# Substitutions in a minibinder against a Myxococcota four-helix bundle protein

Target, a four-helix bundle protein from Myxococcota: MLRIHQTAIGLIADVAPIAAAIALHDRDLASQLRRALSSVTLNIAEGSGQIGGRRRNHYAIALGSAKEAHCALETGKAWGYIDGIPDTVRERFNAVIGTLHNCVMPKRTR

Starting binder, 64 residues: SRREAVLEAALDFLAGLPEFGPYVKEARRRSADRRSSSPEAVLDVLIENAPPDVAEAARKIRAA

Modelled complex:
């Protein structure tokens, strides 16, 4: 399994207790976060078995879902449902998003 | 308790994810058979019996 998929699974484990705290205030936001993270891991898995445009398309969906998940988490902080987002969680989001971005965007190297 | 509510919500969150859901369901079943419905008991079953990735998630939740 790809290293990015393992990082996304680890991110879910870190987010789960935070999502639980959000759910006590706003079940819809917590559900949105869960669905977005599920989409990340499923689309990484799908893309890893493919090449070319199909791979890039799955990783693009995963990228959008990762940004949506990050946004949902920041929204929970902004509403005061959680006190903050641990730096390790932010770093893992950045790693997943950055890696997916590189997989999706055309390289400038030729 | 509030802590138990947070732990139960975290279990519900994992239950909705394909990689975790089946193990959470089985752990809840095993805890119920032993007359323990606490989220701590469910997490302990996951830590003891689930694959490494799931067990590690359960440890993080239990420690939170």

The site is a helical surface where the target's Ala13, Ala16, Pro17, Ala19 and Ala20 form a low, nonpolar patch, with Ile9 and Ile12 toward one end and Leu24 at the other. A neighbouring target helix adds Leu33, Arg34, Ser38, Thr41 and Leu42. The binder meets this surface with helix 1, the following loop, the start of helix 2, helix 4 and its C terminus.

All structures and binding changes described here are computed predictions, not measurements. Each mutant is made from the current lead, initially the starting binder, and compared with it.

## Lys60Tyr

In silico, Lys60Tyr should lower affinity for the target. Lys60, in binder helix 4, lies against target Ala13 and forms a salt bridge with Asp14, although it also approaches the like charge of Arg92. Tyrosine removes the attraction and the repulsion together, and the mutant cannot be placed reliably on the target. The salt bridge may therefore be worth more than the repulsion costs. Lys60 is kept.

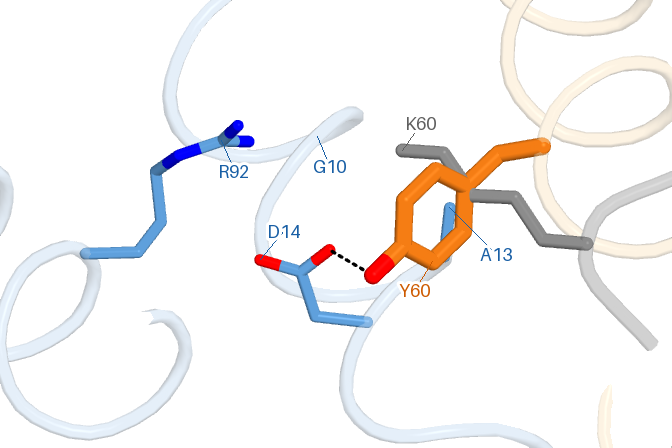
Lys60Tyr, with the old side chain in gray, the new one in orange and target Gly10, Ala13, Asp14 and Arg92 in blue. Only one of the repeated predictions is pictured each time, with dashes for its possible hydrogen bonds; the text counts only contacts that most of the models share.

## Asp53Phe

Predicted binding places Asp53Phe above the current lead. Both the old and the new side chain at this helix 4 position contact target Ile9, so the partner is unchanged while the chemistry differs. An aromatic ring probably covers the isoleucine better than a carboxylate, which gives up favourable hydration when pressed against hydrocarbon. Phe53 is carried forward.

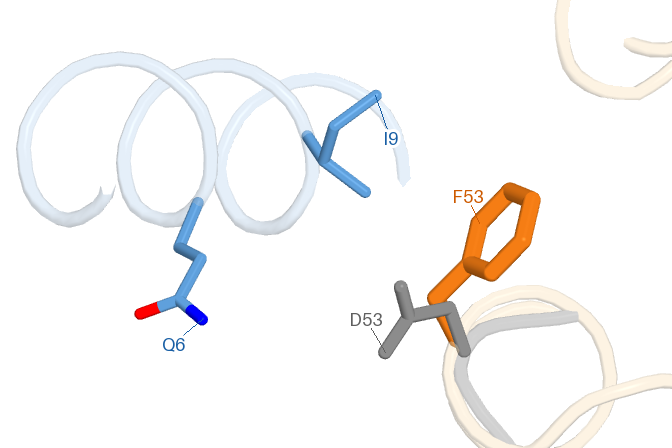
Asp53Phe beside target Gln6 and Ile9.

## Phe13Glu

The prediction for Phe13Glu is a major setback. Phe13 projects from binder helix 1 onto target Ala16, Ala19, Leu33 and Arg34, spanning the two helices of the site. With glutamate, no dependable binding mode emerges. Although Arg34 offers a possible charge partner, that apparently cannot compensate for losing the ring and placing an acid in largely nonpolar surroundings. Phe13 stays.

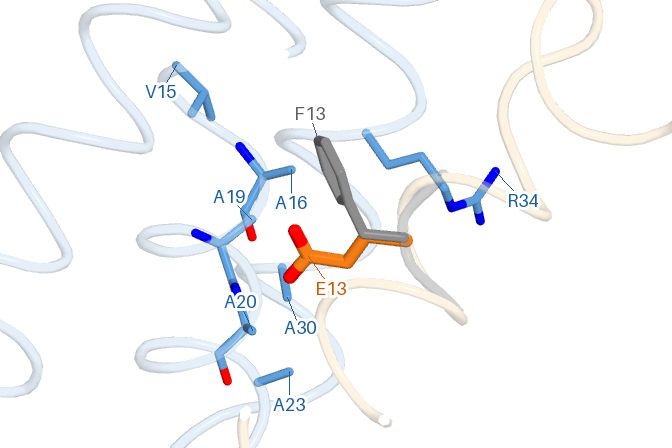
Phe13Glu, overlaid on the earlier design's pose, among target residues including Ala16, Ala19 and Arg34.

## Leu17Met

On this prediction, Leu17Met would make binding stronger. Leu17, in the binder loop after helix 1, touches target Ile12, Arg34 and Ser38; methionine keeps these partners and adds Leu37. Elsewhere, binder Phe13 gains target Val15, and binder Glu19 now rests against target His5 and hydrogen-bonds to it. The flexible side chain may let the loop and its neighbours settle better than leucine does, so the gain need not come from Leu37 itself. Met17 joins Phe53 in the lead.

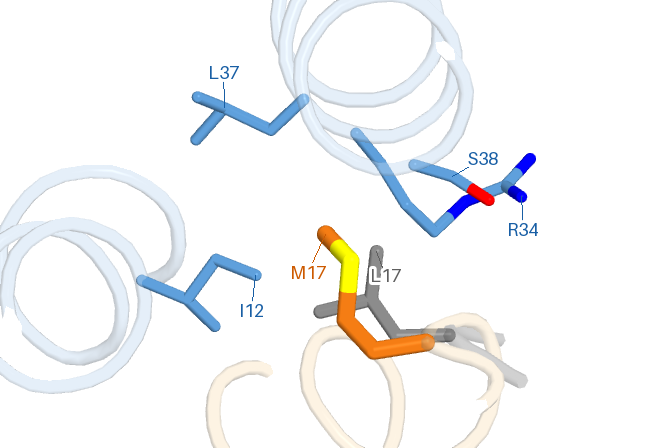
Leu17Met with target Ile12, Arg34, Leu37 and Ser38.

## Phe53Leu

In silico, Phe53Leu should sharply lower affinity. Leucine still meets target Ile9, but binder Glu19 loses its hydrogen bond and packing with target His5, and binder Val6 parts from target Leu24. Losses at opposite ends of the site suggest that the ring helps set how the whole binder sits, a role that hydrophobicity alone does not fill. Phe53 is retained.

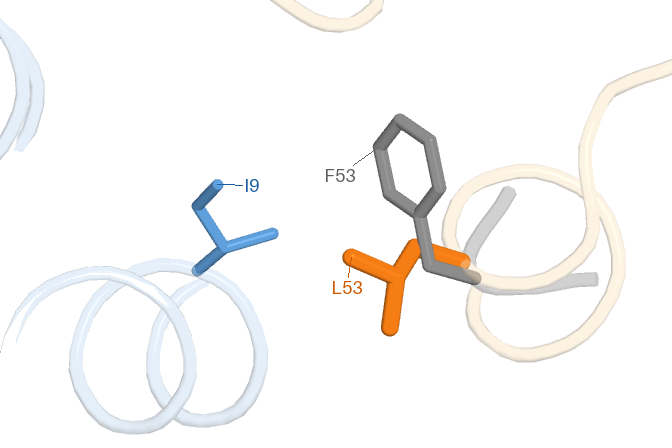
Phe53Leu next to target Ile9.

## Phe53Val

Computed binding puts Phe53Val far below the current lead. The short, branched valine also maintains contact with target Ile9, while binder Glu19 again loses its packing against target His5. Together with the leucine result, this points to a preference for a broad aromatic surface at position 53 over a smaller aliphatic one. The lead is unchanged.

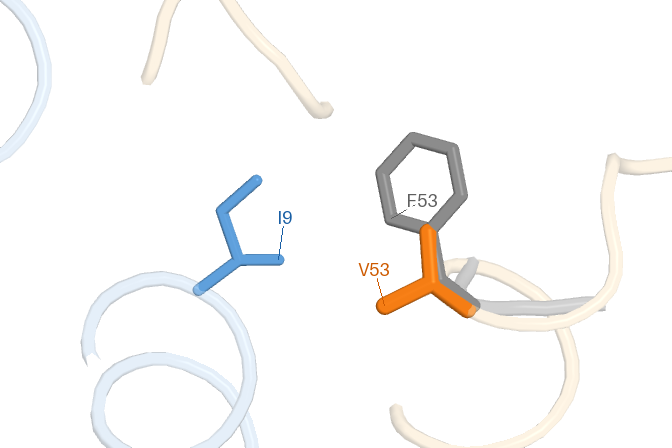
Phe53Val next to target Ile9.

## Asp12Leu

The modelled outcome for Asp12Leu is a large setback. Asp12, in binder helix 1, only grazes target Arg34, as does leucine, so the contacts do not explain the loss. The acid may contribute a longer-range attraction to the arginine, or a nonpolar group may be poorly suited to this peripheral position. Asp12 is kept.

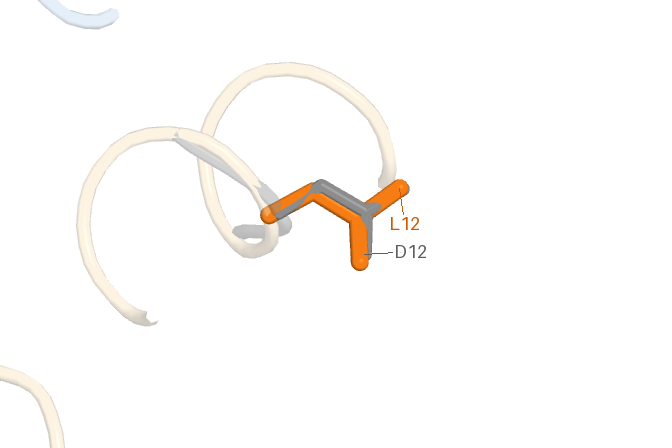
Asp12Leu, with no target residue near enough to be drawn.

## Val6Phe

Val6Phe is predicted to make binding much stronger. From binder helix 1, valine reaches only target Leu24, whereas phenylalanine also spreads across Pro17, Ala20 and Ala21. Binder Phe13 shifts its contacts as well, gaining target Ile12 and Leu37 and giving up Leu33. The small target side chains plausibly leave a shallow shelf that a flat ring can cover and valine cannot. Phe6 is carried forward with Met17 and Phe53.

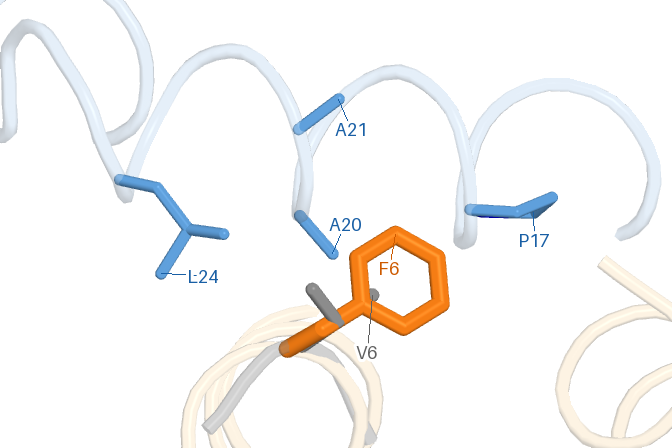
Val6Phe with target Pro17, Ala20, Ala21 and Leu24.

## Phe13Tyr

In silico, Phe13Tyr should leave affinity about the same. Tyrosine preserves the ring's contacts with target Ile12, Val15, Ala16, Ala19, Arg34 and Leu37 and adds a hydrogen bond to the Ile12 backbone. Binder Leu14 loses target Ala16, and binder Lys60 moves away from target Arg92. The ring appears to do the work, with the new bond perhaps only repaying the cost of taking the hydroxyl out of water. The lead keeps Phe13.

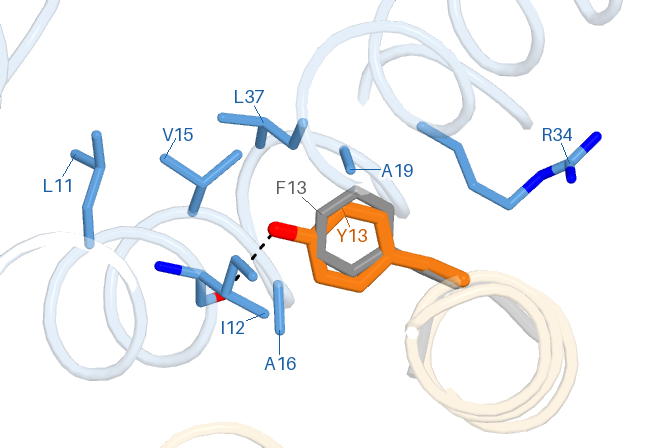
Phe13Tyr among target residues including Ile12, Val15, Ala16, Ala19, Arg34 and Leu37.

## Ala64Ile

The prediction ranks Ala64Ile below the current lead. The binder's C-terminal residue rests on target Pro17 in either form, so the added bulk finds no new partner, and binder Lys60 loses its contact with target Ala13. The branched side chain may push the end of helix 4 away from its preferred position. Ala64 stays.

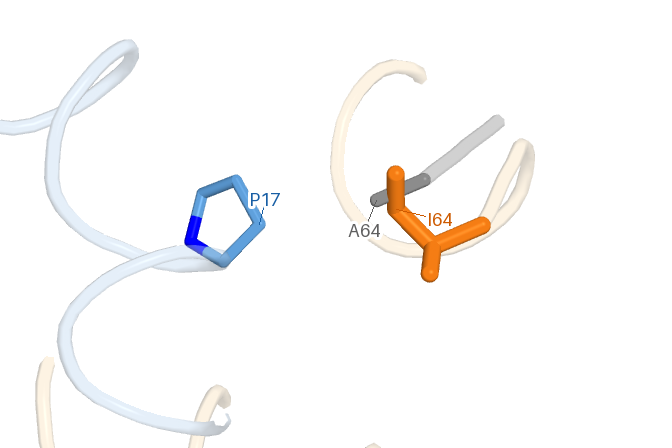
Ala64Ile beside target Pro17.

## Asp12Glu

The computed result for Asp12Glu is a neutral change. Glutamate, like aspartate, makes only glancing contact with target Arg34, and a hydrogen bond appears between the backbone of binder Gly16 and target Ser38 without evident benefit. Tolerance of glutamate but not leucine suggests that charge or polarity matters more here than side-chain length. Asp12 remains in the lead.

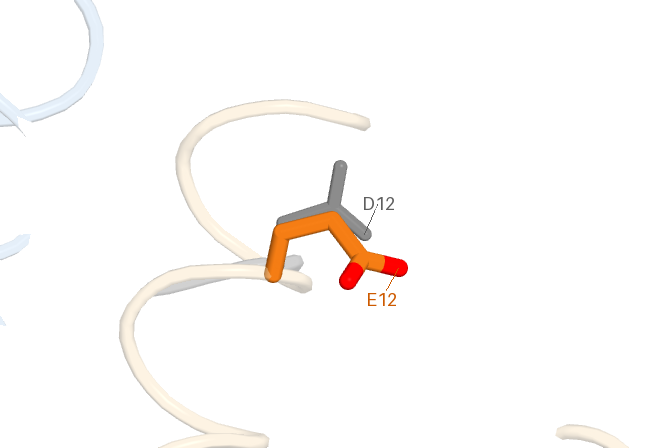
Asp12Glu, with no target residue within drawing distance.

## Arg2Ile

On this prediction, Arg2Ile would make little difference to binding. Position 2 lies at the start of binder helix 1, where both arginine and isoleucine merely brush target Leu24. It seems too far out on the rim for a nonpolar replacement to bury useful surface. The substitution is not adopted.

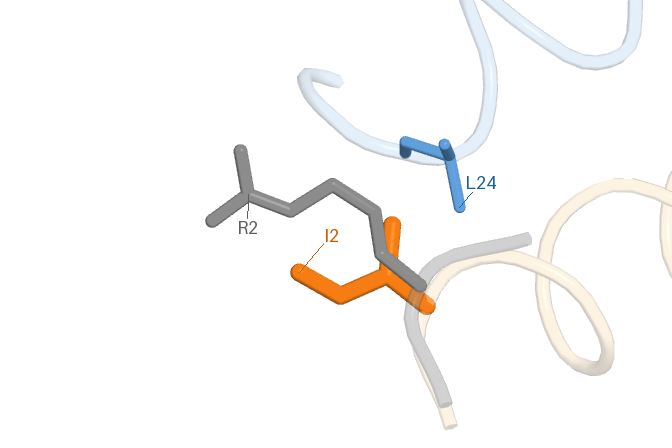
Arg2Ile near target Leu24.

## Ala9Phe

In silico, Ala9Phe should not appreciably alter affinity. Ala9, in binder helix 1, touches target Ala20, and phenylalanine extends this to Ala19, Ala23 and Ala30. Binder Arg2 gains target Leu24, and the binder's Gly16 backbone hydrogen-bonds to target Ser38. However, binder Phe13 trades target Ile12 for Leu33, and binder Pro18 loses target Ser38. The wider footprint may be offset by this rearrangement of existing packing. Ala9 is retained.

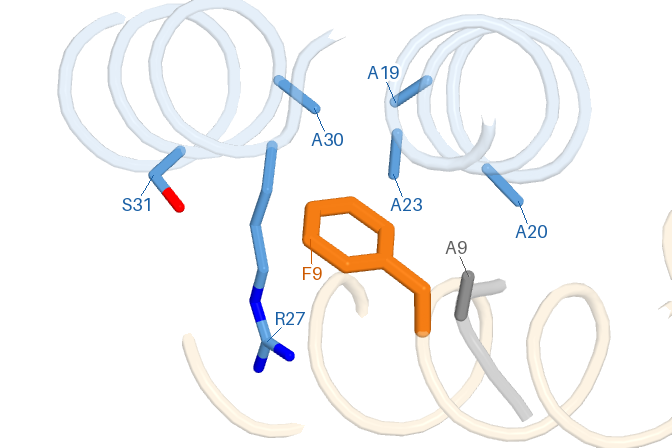
Ala9Phe with target Ala19, Ala20, Ala23, Arg27, Ala30 and Ser31.

## Met17Val

Predicted binding places Met17Val level with the current lead. Valine keeps target Ile12 but falls short of Arg34, Leu37 and Ser38. Meanwhile binder Phe13 picks up target Leu33, and the backbone of binder Gly16 hydrogen-bonds to target Ser38. These neighbours may compensate for the shorter side chain; methionine's reach appears dispensable, at least in a binder carrying Phe6. Met17 stays.

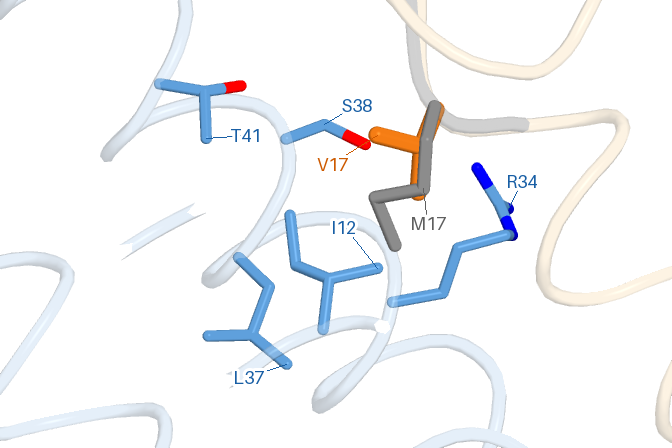
Met17Val with target Ile12, Arg34, Leu37, Ser38 and Thr41.

## Phe13Ala

The prediction for Phe13Ala is a severe setback. Truncation to a methyl group removes the ring that lies against target Ile12, Val15, Ala16, Ala19, Arg34 and Leu37, and the binder's placement becomes uncertain. Because alanine adds no charge and suits a helix, the likeliest cause is the loss of packing between the target helices. Phe13 is kept.

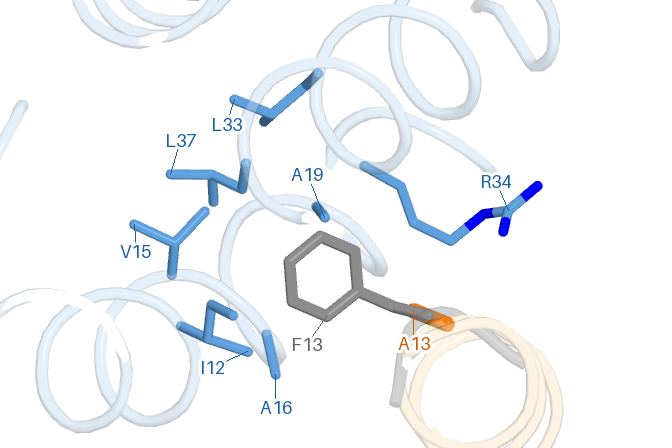
Phe13Ala among target Ile12, Val15, Ala16, Ala19, Leu33, Arg34 and Leu37.

## Phe13Asn

Phe13Asn is expected to make binding much weaker. Asparagine offers a small polar amide to the mostly nonpolar hollow occupied by the ring, and again no trustworthy complex is obtained. Of the replacements tried here, only tyrosine preserves predicted binding, which argues that position 13 serves as an aromatic anchor. The lead is unchanged.

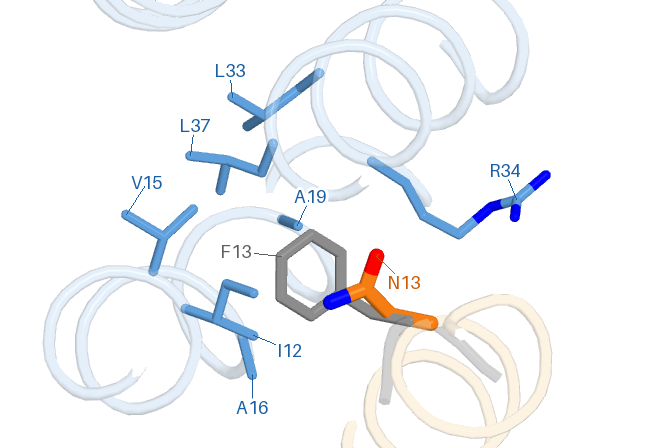
Phe13Asn among target Ile12, Val15, Ala16, Ala19, Leu33, Arg34 and Leu37.

## Met17Phe

In silico, Met17Phe should have little effect on affinity. The ring meets the same target residues as methionine: Ile12, Arg34, Leu37 and Ser38. Binder Phe13, however, loses target Ile12 and Leu37, and binder Pro18 loses target Ser38. Positions 13 and 17 seem to share a surface, so that extra bulk at 17 redistributes packing without improving it. Met17 is retained.

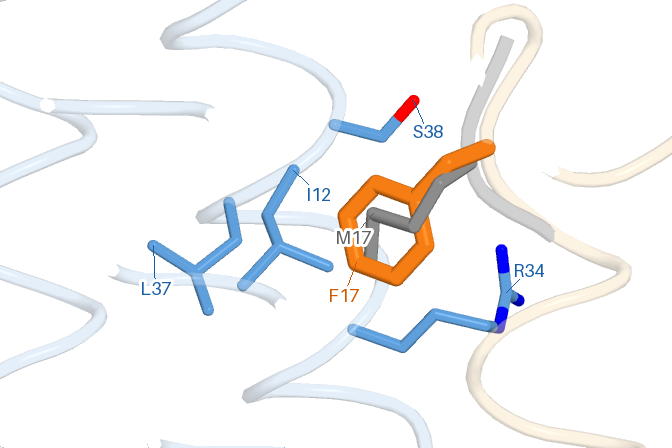
Met17Phe with target Ile12, Arg34, Leu37 and Ser38.

## Ala10Ile

Modelled binding puts Ala10Ile far below the current lead. Ala10, in binder helix 1, scarcely reaches target Ala16 and Ala20, whereas isoleucine presses against both and against Pro17. At the same time, binder Phe6 loses target Leu24, and binder Phe13 loses target Ile12 and Val15. Sitting between the two rings on the same helical face, isoleucine probably acts as a wedge that keeps them from seating fully. Ala10 stays.

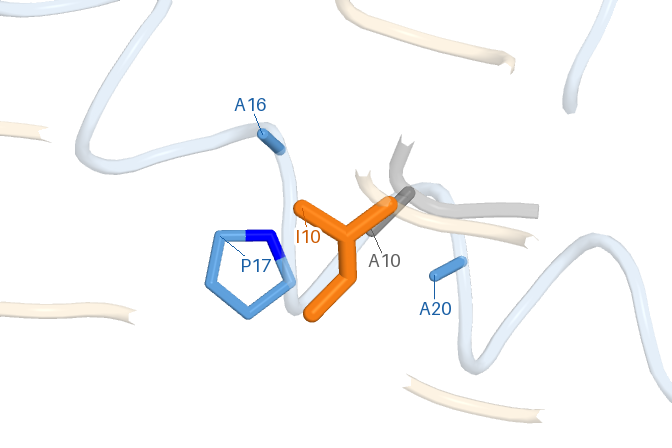
Ala10Ile facing target Ala16, Pro17 and Ala20.

## Glu19Asn

The predicted effect of Glu19Asn is roughly neutral. Glu19, in the binder loop, hydrogen-bonds to target His5 and Thr41 and lies against both, as well as Ile9. The shorter asparagine keeps only Ile9. Binder Lys60 also loses target Ala13, while the binder's Gly16 backbone gains a hydrogen bond to target Ser38. The glutamate's bonds may add little because water competes for them, or the new backbone bond may compensate. Glu19 is kept.

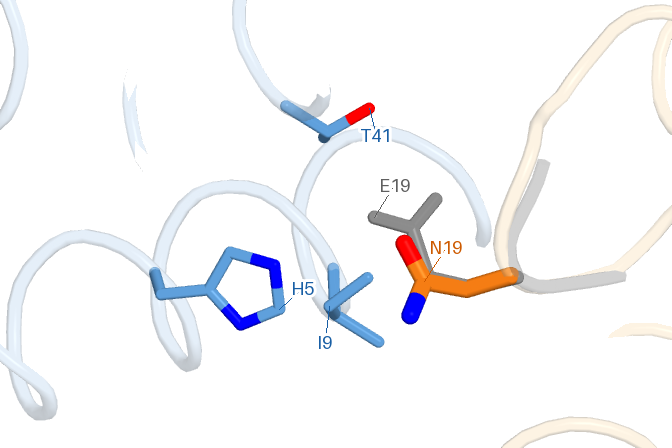
Glu19Asn with target His5, Ile9 and Thr41.

## Val6Phe, Leu17Met and Asp53Phe combined

The best design carries Val6Phe, Leu17Met and Asp53Phe. Its interface is modelled with confidence, and its predicted binding is far better than that of the starting binder.

Final binder: SRREAFLEAALDFLAGMPEFGPYVKEARRRSADRRSSSPEAVLDVLIENAPPFVAEAARKIRAA

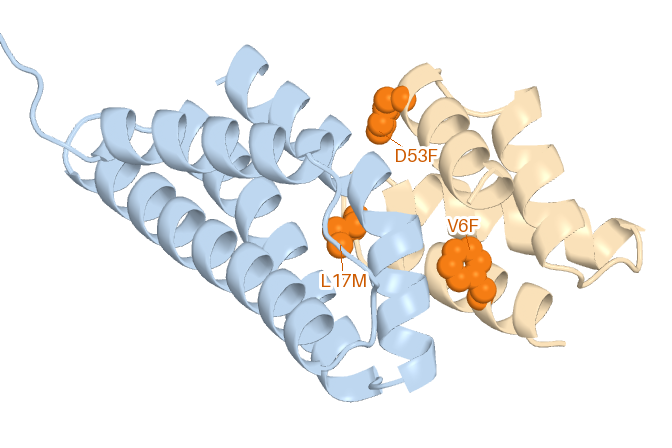
The final complex, with the target in pale blue, the binder in pale orange and the side chains that differ from the start as orange spheres.

## What the target wants from a binder

The predictions favour aromatic rings spaced along the target's nonpolar surface. Binder position 13 needs phenylalanine or tyrosine between the target helices, around Ala16, Ala19 and Leu37. Phenylalanine at binder position 6 covers the target from Pro17 to Leu24, and phenylalanine at position 53 covers target Ile9. In support, the predictions favour lysine at binder position 60 opposite target Asp14, an acidic residue at 12, and alanine at 10 and 64.

Other binder positions allow more latitude. Methionine is preferred to leucine at 17, although valine and phenylalanine do about as well as methionine once Phe6 is present. Isoleucine at 2, phenylalanine at 9 and asparagine at 19 are tolerated without gain.

The changes to avoid, on these predictions, are removing the ring at 13, using a smaller aliphatic residue at 53, replacing the charge at 12 with leucine or at 60 with tyrosine, and adding branched bulk at 10 or 64. A larger side chain appears most useful where it covers open nonpolar surface on the target while leaving the binder's existing rings seated.